Interviewer: The target is hydrogenase maturation factor HypC from Rhizobium leguminosarum bv. viciae: MCLAIPVQVKELLPDNMAKVTLDGVSKIVSTALVDDVKVGDYVVLHVGYALAKIDPEEAERTLALIRERAMGDAA

The starting antibody Fv, with its heavy chain (HC) and light chain (LC) each numbered sequentially, is: VH: QVQLVQSGAEVKKPGASVKVSCKASGYTFTDYYMNWVRQAPGQGLEWMGEIDPESGGTYYDEKFQGRVTMTRDTSISTAYMELSRLRSDDTAVYYCARYEWDSFGSFPYWGQGTTVTVSS VL: DIQMTQSPSFLSASVGDRVTITCRASQSIKNVLAWYQQKPEKAPKRLIYKASNLDSGVPSRFSGSGSGTEFTLTISSLQPEDFATYYCQQSLGFSATFGQGTKLEIK

In silico complex, binder last:
Amino acid sequence: MCLAIPVQVKELLPDNMAKVTLDGVSKIVSTALVDDVKVGDYVVLHVGYALAKIDPEEAERTLALIRERAMGDAA
Amino acid sequence: QVQLVQSGAEVKKPGASVKVSCKASGYTFTDYYMNWVRQAPGQGLEWMGEIDPESGGTYYDEKFQGRVTMTRDTSISTAYMELSRLRSDDTAVYYCARYEWDSFGSFPYWGQGTTVTVSS
Amino acid sequence: DIQMTQSPSFLSASVGDRVTITCRASQSIKNVLAWYQQKPEKAPKRLIYKASNLDSGVPSRFSGSGSGTEFTLTISSLQPEDFATYYCQQSLGFSATFGQGTKLEIK
């Protein structure tokens, strides 16, 4: 569920909201807890809220690990 | 005149799989995510997951991870939901519903529902 | 996962009554909440989105309010066609959760 999964910001929306993407699926989240969020940033989610920006290299490493485990589970 | 038309009722044995289709019309199929929601007899609505028909990307509710597969065929504007290893508590009406971003992910359009009965 | 709890689960009322149905989220969902009406053997019909926006074609006797964790659907003067089951739904983040439903019956 909420494993501090990094997602990438695709679009900023009014009222401290953003469209974020994970594995080709985009969703609406709140950015109210994080300052200066920009398109392209990676953020860590907790139950629909971005908690922090995360370094792009760290985000990609984390996503690679998550994808490896998901592929193993599907196999 | 958005319409979502689903395939007909199915009767299955435990352990089998079912694949329900949802044909969209009246809008650009690839512009909106398709969601699947089920409802067991006398029970509430249960979200199952969604697919982005443009990319084929999916996200499944944890409860169905490993048993559900959502796909689409963009050439015929049709989304599919397949549920495997059926058991009796999978008996439900299965709905497709169109996700709408402008309403923050609510569903203004629903298919008519497909009844799936799982019995021994 | 965000839990959505509706109250009451069952409501009996008369035509002309003002009724209020409440939905509570286990965590803040801001205004990312919708209300649906469902009649027997029919698909749900969206009434309200973003907590308070009335869907087109929905009678003005329906209204929604709230934000954060507490939300209400109000029918200001109940009509015969309003007897149905009502569901709230949240969709903040990668979770979509419905309340358990409120069945509204004629008294």

Designer: Every structure and effect here comes from comparing computer predictions of the interface, not from measurement.

Interviewer: Round one combines HC Tyr33→Glu, LC Val32→Ile and LC Ser91→Glu. Does that improve binding, or is it a liability?

Designer: Neither; it's predicted to be neutral, so the start remains our reference, the best design so far. The start has no reliable placement on the target, but this variant does: HC Glu33 hydrogen-bonds to the backbone of target Ser26, and LC Ile32 rests against target Met17. LC Glu91 finds no lasting partner.

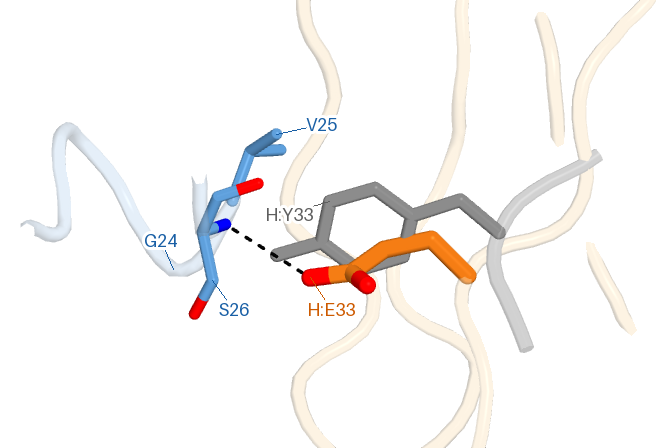
HC Tyr33→Glu beside target Gly24, Val25 and Ser26, with the old side chain gray, the new one orange and target residues blue. Dashes in these pictures mark polar contacts in a single prediction; some don't hold up in repeat predictions, and the text doesn't count them.

Interviewer: Rank LC Lys30→Glu with LC Phe94→Met against the reference. Which binds more strongly?

Designer: Neither; they look equivalent in the prediction. One replacement reverses a charge in CDR-L1, and the other trades a CDR-L3 ring for a flexible chain. Neither design docks convincingly, so contacts can't explain the tie.

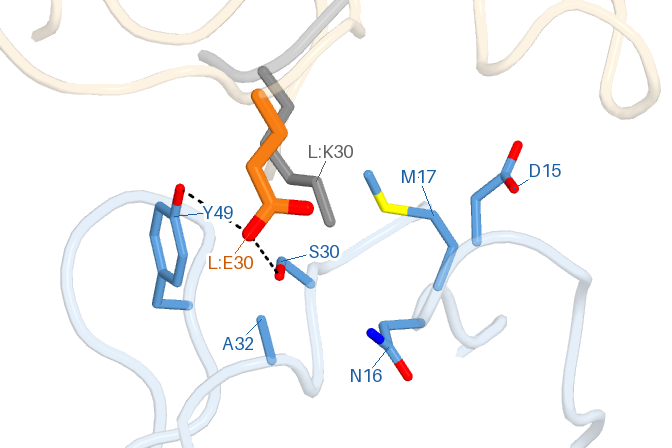
LC Lys30→Glu with target Asp15, Met17 and Tyr49.

Interviewer: Would I regret ordering HC Tyr33→Phe, HC Trp101→Glu and LC Leu92→Tyr together?

Designer: Probably; predicted binding gets worse. CDR-H1 loses a hydroxyl, CDR-H3 swaps a large ring for an acid, and CDR-L3 gains bulk. Without a dependable structure, I can't tell which matters.

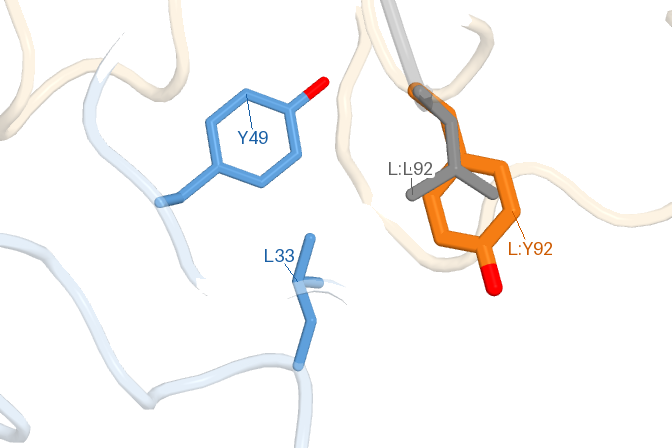
LC Leu92→Tyr with target Leu33 and Tyr49, the old binder overlaid on the new pose.

Interviewer: Do HC Tyr99→Arg and HC Trp101→Arg push affinity up or down?

Designer: Down, as computed. Both turn aromatic CDR-H3 residues into positive charges. Lost ring surface or added charge could be responsible, but the placement is too uncertain to say.

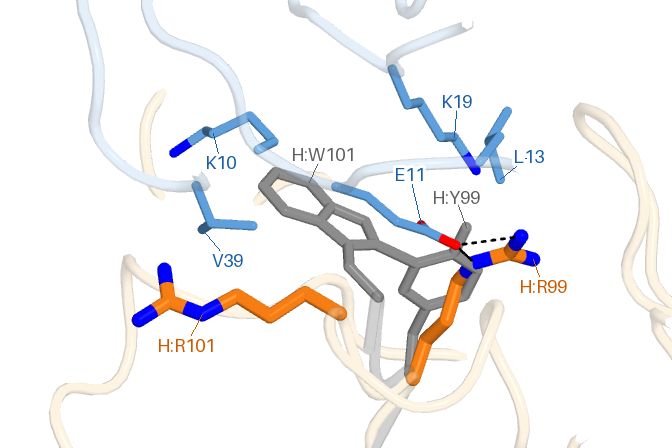
HC Trp101→Arg and HC Tyr99→Arg with target Lys10, Glu11 and Lys19, the old binder overlaid on the new pose.

Interviewer: Is a variant with HC Tyr33→Glu, HC Phe104→Gly and LC Asn53→Thr worth synthesizing for tighter binding?

Designer: Probably not; modelled binding looks unchanged. It does settle into place, with HC Glu33 lying against target Val25 and Ser26 and again bonding to the latter's backbone. A carboxylate is a natural partner for an exposed strand amide. HC Gly104 only grazes target Ile28, and LC Thr53 makes no consistent contact.

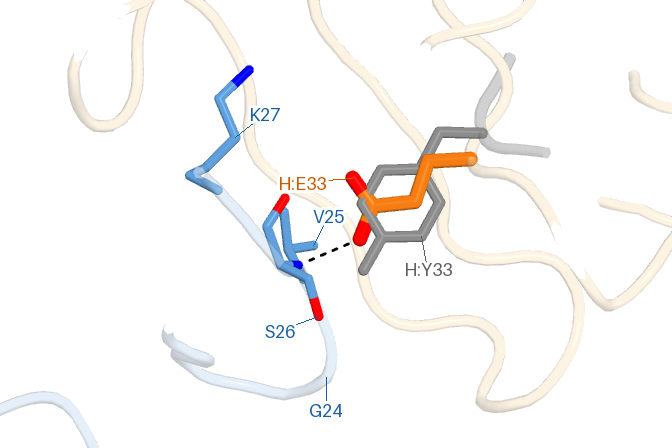
HC Tyr33→Glu with target Val25, Ser26 and Lys27.

Interviewer: Does HC Tyr33→Glu with LC Lys30→Val show enhanced affinity over the reference?

Designer: Yes, predicted affinity is enhanced, and this becomes the reference. Where the start had no settled interface, HC Glu33 bonds to the backbone of target Ser26, and LC Val30 brushes target Ser30 and Tyr49. The same glutamate brought no gain in earlier combinations, and the valine's contacts are faint, so I can only credit the pair.

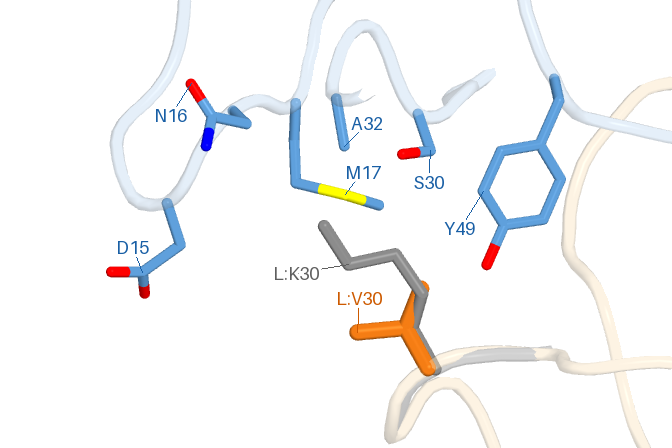
LC Lys30→Val with target Met17, Ser30 and Tyr49.

Interviewer: Is HC Phe104→Leu with LC Val30→Lys an improvement or a liability?

Designer: Neither; it computes as neutral, and the reference stays. HC Leu104 covers target Met17 and Ile28 as the phenylalanine did, which suggests either hydrophobic side chain suits that patch. The restored LC Lys30 goes beyond valine's light touch, leaning on target Met17 and Tyr49 and bonding to the backbone of target Asp15. HC Gln65 also reaches target Asp73, yet the added contacts bring no net gain.

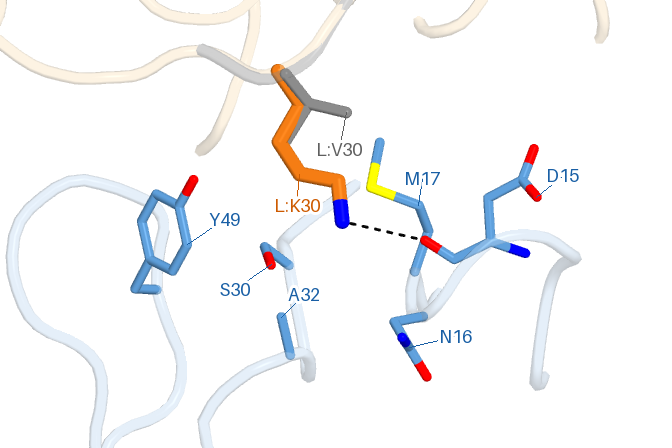
LC Val30→Lys with target Asp15, Met17 and Tyr49.

Interviewer: Which binds more strongly, the reference or HC Thr58→Lys with LC Ser91→Lys?

Designer: The reference, by prediction. There, HC Thr58 skims target Asp23 and Val25, and LC Ser91 skims target Ile28. The variant loses its defined placement. Long, positive side chains may be hard to accommodate at one or both positions, even though the originals contribute little contact.

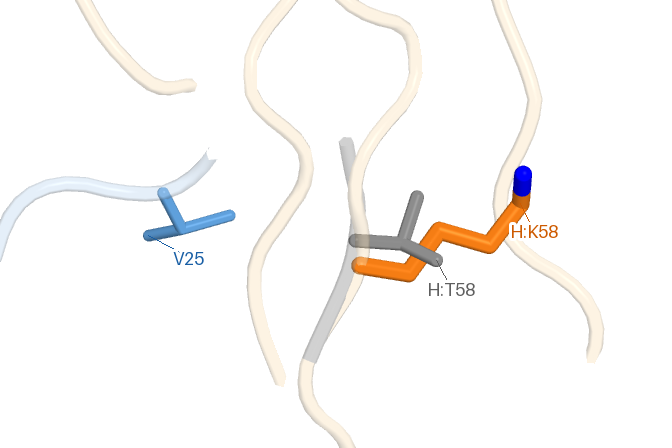
HC Thr58→Lys with target Val25.

Interviewer: Would I regret ordering LC Val30→Ile, LC Leu92→Thr and LC Phe94→Gln?

Designer: Probably; binding is predicted to get far worse. In the reference, LC Leu92 sits against target Val29, Gly48 and Tyr49, while LC Phe94 covers a largely hydrophobic patch including target Val7, Val20, Leu22 and Leu45. LC Val30 is peripheral. Making both CDR-L3 residues polar plausibly removes too much packing, and no clear docking survives.

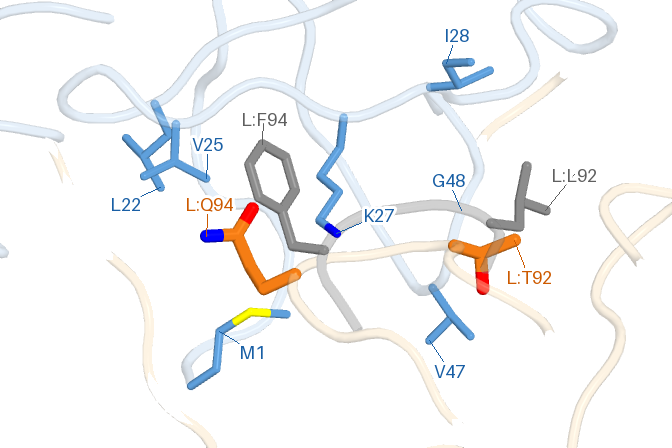
LC Phe94→Gln and LC Leu92→Thr with target Leu22, Lys27, Ile28 and Gly48.

Interviewer: Which way do HC Glu33→Tyr and HC Thr58→Arg move affinity?

Designer: Neither direction, the prediction suggests, so neither is kept. HC Tyr33 preserves the bond to the backbone of target Ser26 and lies against that residue and target Val25, so glutamate isn't the only way to make this link. HC Arg58 stays as marginal as the threonine near target Asp23. Elsewhere, HC Ser55 loses its bond to target Gly24, while LC Ser28 gains one to target Tyr49.

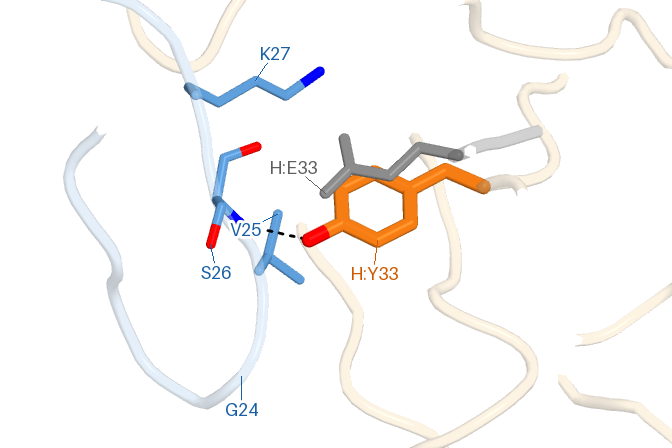
HC Glu33→Tyr with target Val25, Ser26 and Lys27.

Interviewer: Is HC Tyr99→Met with LC Gly93→Ile worth making if I want tighter binding?

Designer: No, it's expected to bind worse. In the reference, HC Tyr99 rests on target Lys27, and LC Gly93 forms a backbone-to-backbone hydrogen bond with target Ile28. The variant can't be placed reliably. A branched side chain may obstruct the close approach to the strand that glycine allows, though losing the tyrosine could also matter.

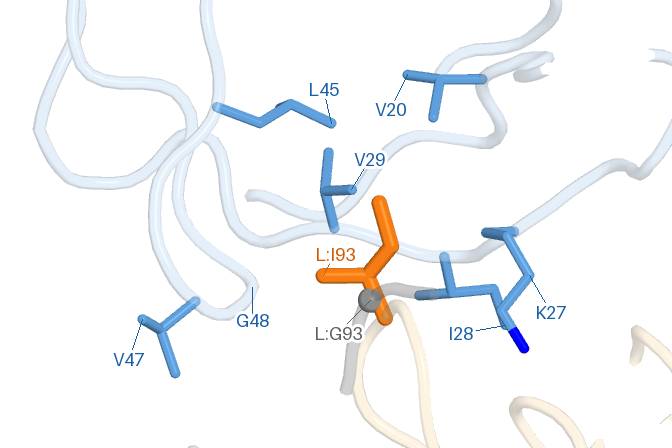
LC Gly93→Ile with target Lys27, Ile28 and Val29.

Interviewer: Does HC Trp101→Gly with LC Leu92→Tyr enhance affinity?

Designer: No, computed affinity is greatly diminished. HC Trp101 spreads across target Lys19, Ser26, Lys27 and Ile28, and glycine offers nothing to replace that surface. Tyrosine may also be too large where LC Leu92 meets target Val29, Gly48 and Tyr49. Both are inferences, since the variant has no trustworthy structure.

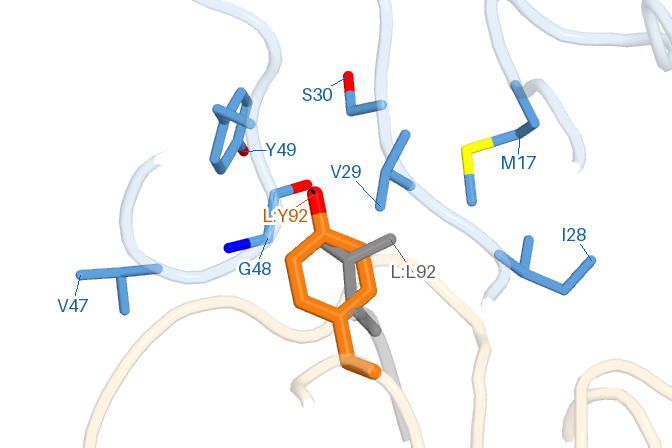
LC Leu92→Tyr with target Val29, Gly48 and Tyr49.

Interviewer: Do LC Asn53→Thr, LC Ser91→Asn and LC Phe94→Glu improve binding, or are they a liability?

Designer: They improve predicted binding, and all three enter the reference. LC Glu94 gives up much of the phenylalanine's hydrophobic patch but stays against target Leu45. It hydrogen-bonds to the backbone of target Val47 and Gly48, while its own backbone bonds to target Lys27. That target loop may offer amides that anchor a carboxylate more precisely than packing holds a ring.

LC Asn91 still only grazes target Ile28, and LC position 53 remains without a regular partner. The glutamate is thus the likeliest contributor, but this round doesn't isolate it.

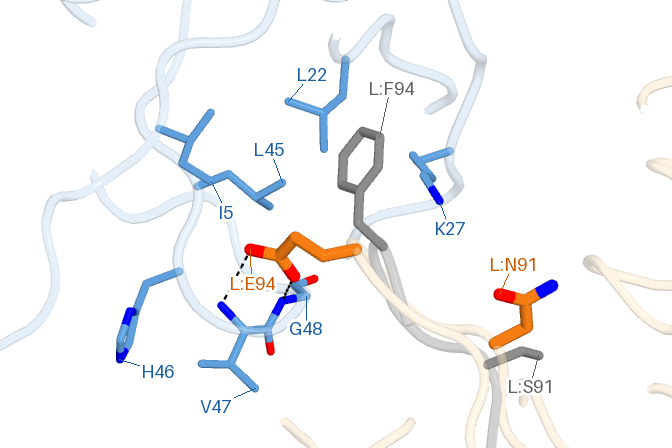
LC Phe94→Glu and LC Ser91→Asn with target Lys27, Leu45, Val47 and Gly48.

Interviewer: Rank HC Ile51→Tyr with LC Gln27→Val against the reference.

Designer: The variant appears stronger in the prediction and becomes the reference. LC Gln27 touched target Val47 and bonded to its backbone; valine instead lies against target Tyr49, a reasonable match of nonpolar side chain and ring. HC Tyr51, like the isoleucine, hardly reaches target Val25, but HC Thr58 gains a backbone-to-backbone bond with target Asp23, perhaps through a shift in CDR-H2. Some other contacts disappear, and either replacement could account for the gain.

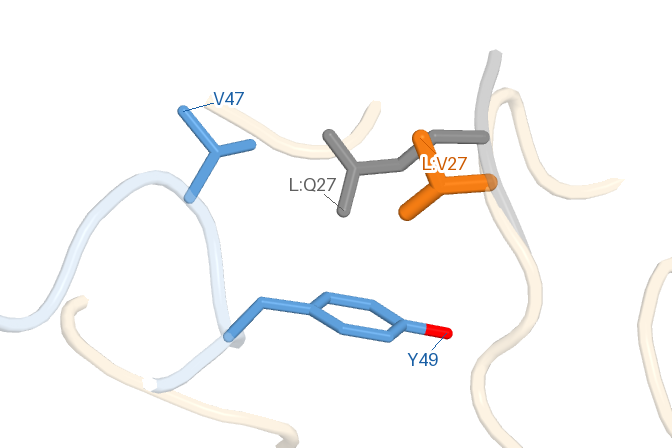
LC Gln27→Val with target Val47 and Tyr49.

Interviewer: Is the combination of HC Tyr51→Trp, LC Ser28→Ile and LC Val32→Met something I'd regret ordering?

Designer: Probably; modelled binding gets worse. LC Ile28 keeps the backbone bond to target Tyr49, and LC Met32 adds target Ile28 to valine's contact with target Met17. However, HC Trp51 loses the faint touch on target Val25, HC Thr58 loses its bond to target Asp23, and HC Glu33 loses a bond to target Ser26. The extra bulk may unsettle the heavy chain's fit.

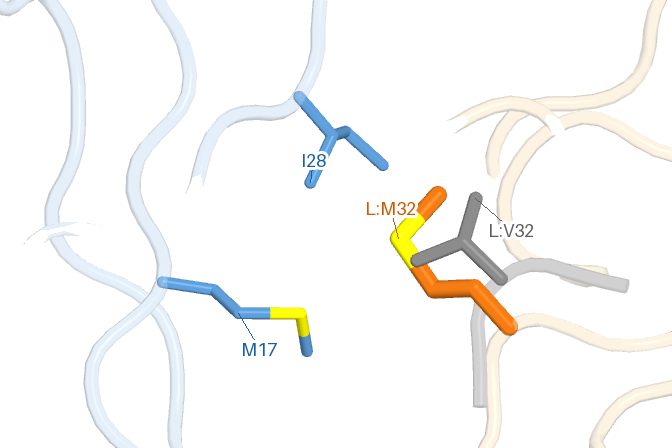
LC Val32→Met with target Met17 and Ile28.

Interviewer: Do HC Glu50→Trp and HC Trp101→Arg send affinity up or down?

Designer: Far down, by prediction. HC Glu50 forms a salt bridge with target Lys27 and touches target Val25, while HC Trp101 lies across a surface including target Lys19 and Lys27. The variant has no credible docking. Removing an acid and adding a positive charge near those lysines probably works against it, as may losing the broad CDR-H3 ring.

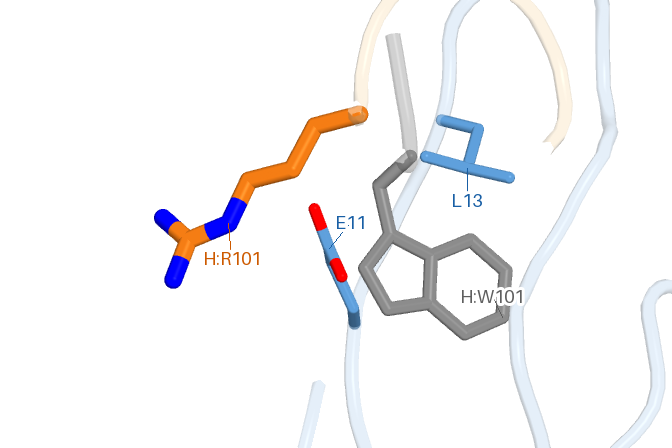
HC Trp101→Arg with target Glu11 and Leu13, the old binder overlaid on the new pose.

Interviewer: For tighter binding, is HC Trp101→Glu with LC Glu94→Phe worth synthesizing?

Designer: No, it's predicted to bind worse. HC Glu101 gains a salt bridge with target Lys19, but sits near the like charge of target Glu11 and loses tryptophan's contact with target Ser26 and Lys27. LC Phe94 recovers packing against target Val20 and Leu22 while giving up the bonds to target Val47 and Gly48. The new contacts apparently don't repay the losses, though I can't divide the cost between the replacements.

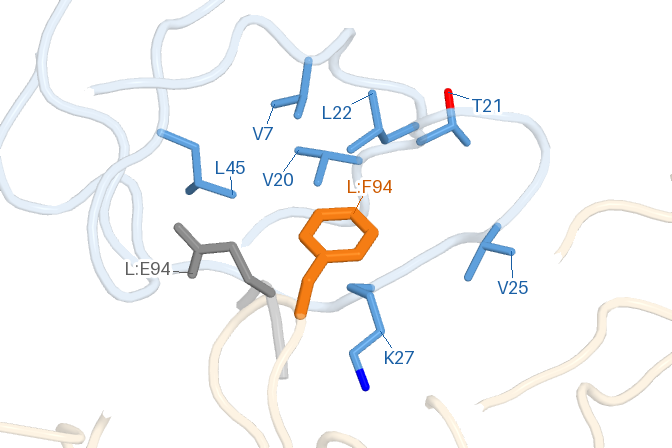
LC Glu94→Phe with target Val20, Leu22, Lys27 and Leu45.

Interviewer: Do HC Glu33→Met, HC Glu50→His and LC Leu92→Arg give enhanced affinity?

Designer: No, expected affinity is sharply diminished, and the placement becomes uncertain. Methionine can't reproduce the hydrogen bonds from HC Glu33 to target Ser26, and histidine can't replace the salt bridge to target Lys27. Arginine brings charge where LC Leu92 met the nonpolar target Ile28, Val29 and Gly48. Any of these could contribute.

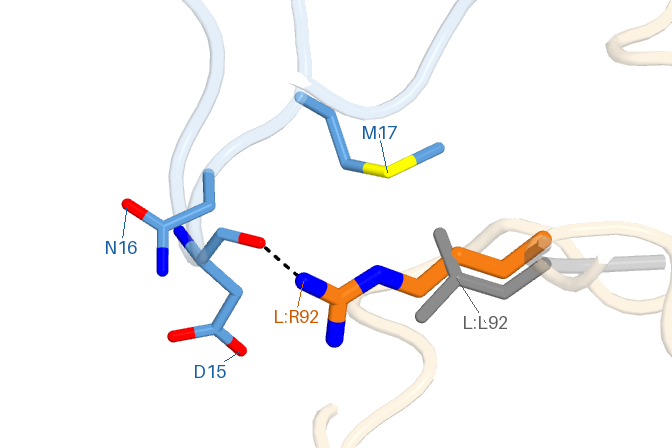
LC Leu92→Arg with target Asp15, Asn16 and Met17, the old binder overlaid on the new pose.

Interviewer: Are LC Asn91→Thr, LC Gly93→Ser and LC Glu94→Ser an improvement or a liability?

Designer: A large liability for predicted binding, with no dependable docking left. LC Asn91 made little contact, but LC Gly93 paired with the backbone of target Ile28, and LC Glu94 reached target Val47 and Gly48. Serine may restrict the loop's shape in place of glycine and fall short of the target in place of glutamate. The reference stands.

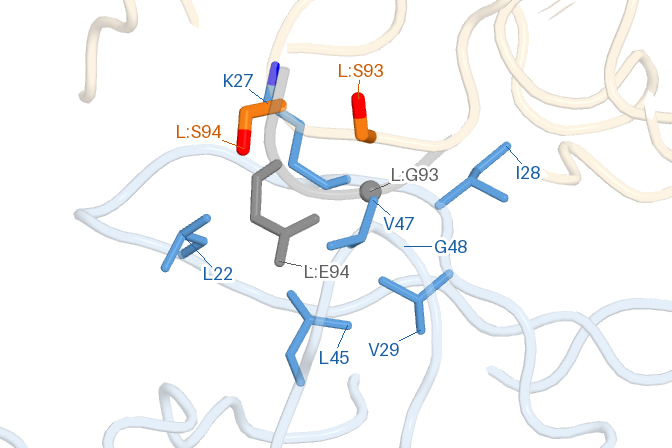
LC Glu94→Ser and LC Gly93→Ser with target Lys27, Ile28, Val47 and Gly48.

Interviewer: Which design is best overall?

Designer: The one from round fourteen. It carries HC Tyr33→Glu and Ile51→Tyr, plus LC Gln27→Val, Lys30→Val, Asn53→Thr, Ser91→Asn and Phe94→Glu. Its predicted binding is far better than the start's, with moderate confidence in the interface. Its sequence is: VH: QVQLVQSGAEVKKPGASVKVSCKASGYTFTDYEMNWVRQAPGQGLEWMGEYDPESGGTYYDEKFQGRVTMTRDTSISTAYMELSRLRSDDTAVYYCARYEWDSFGSFPYWGQGTTVTVSS VL: DIQMTQSPSFLSASVGDRVTITCRASVSIVNVLAWYQQKPEKAPKRLIYKASTLDSGVPSRFSGSGSGTEFTLTISSLQPEDFATYYCQQNLGESATFGQGTKLEIK

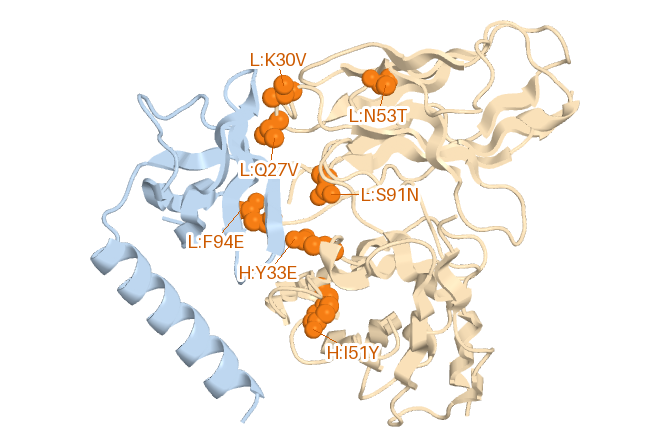
The whole final complex, with the target pale blue, the binder pale orange and side chains that differ from the start as orange spheres.

Interviewer: So what does this target want from a binder?

Designer: The predictions favor hydrogen bonds to the target's backbone from Asp23 to Ile28 and at its Val47–Gly48 loop, with hydrophobic packing around them. In CDR-L3, that means a nonpolar leucine at LC 92, glycine at LC 93 to pair with the strand, and glutamate at LC 94 to reach the loop. Valines at LC 27, 30 and 32 meet target Tyr49 or Met17, although lysine also appears tolerated at LC 30.

On the heavy chain, they favor an acid at HC 50 facing target Lys27 and a broad aromatic at HC 101. HC 33 suits a hydrogen-bonding side chain, glutamate or tyrosine, and HC 104 a hydrophobic one, phenylalanine or leucine. HC Ser55 and Thr58 hold the backbone of target Gly24 and Asp23.

They disfavor combinations that remove HC Trp101, replace LC Leu92 or Gly93, or take away the acid beside target Lys27. Because every round changes several residues together, these preferences remain inferences about the individual positions.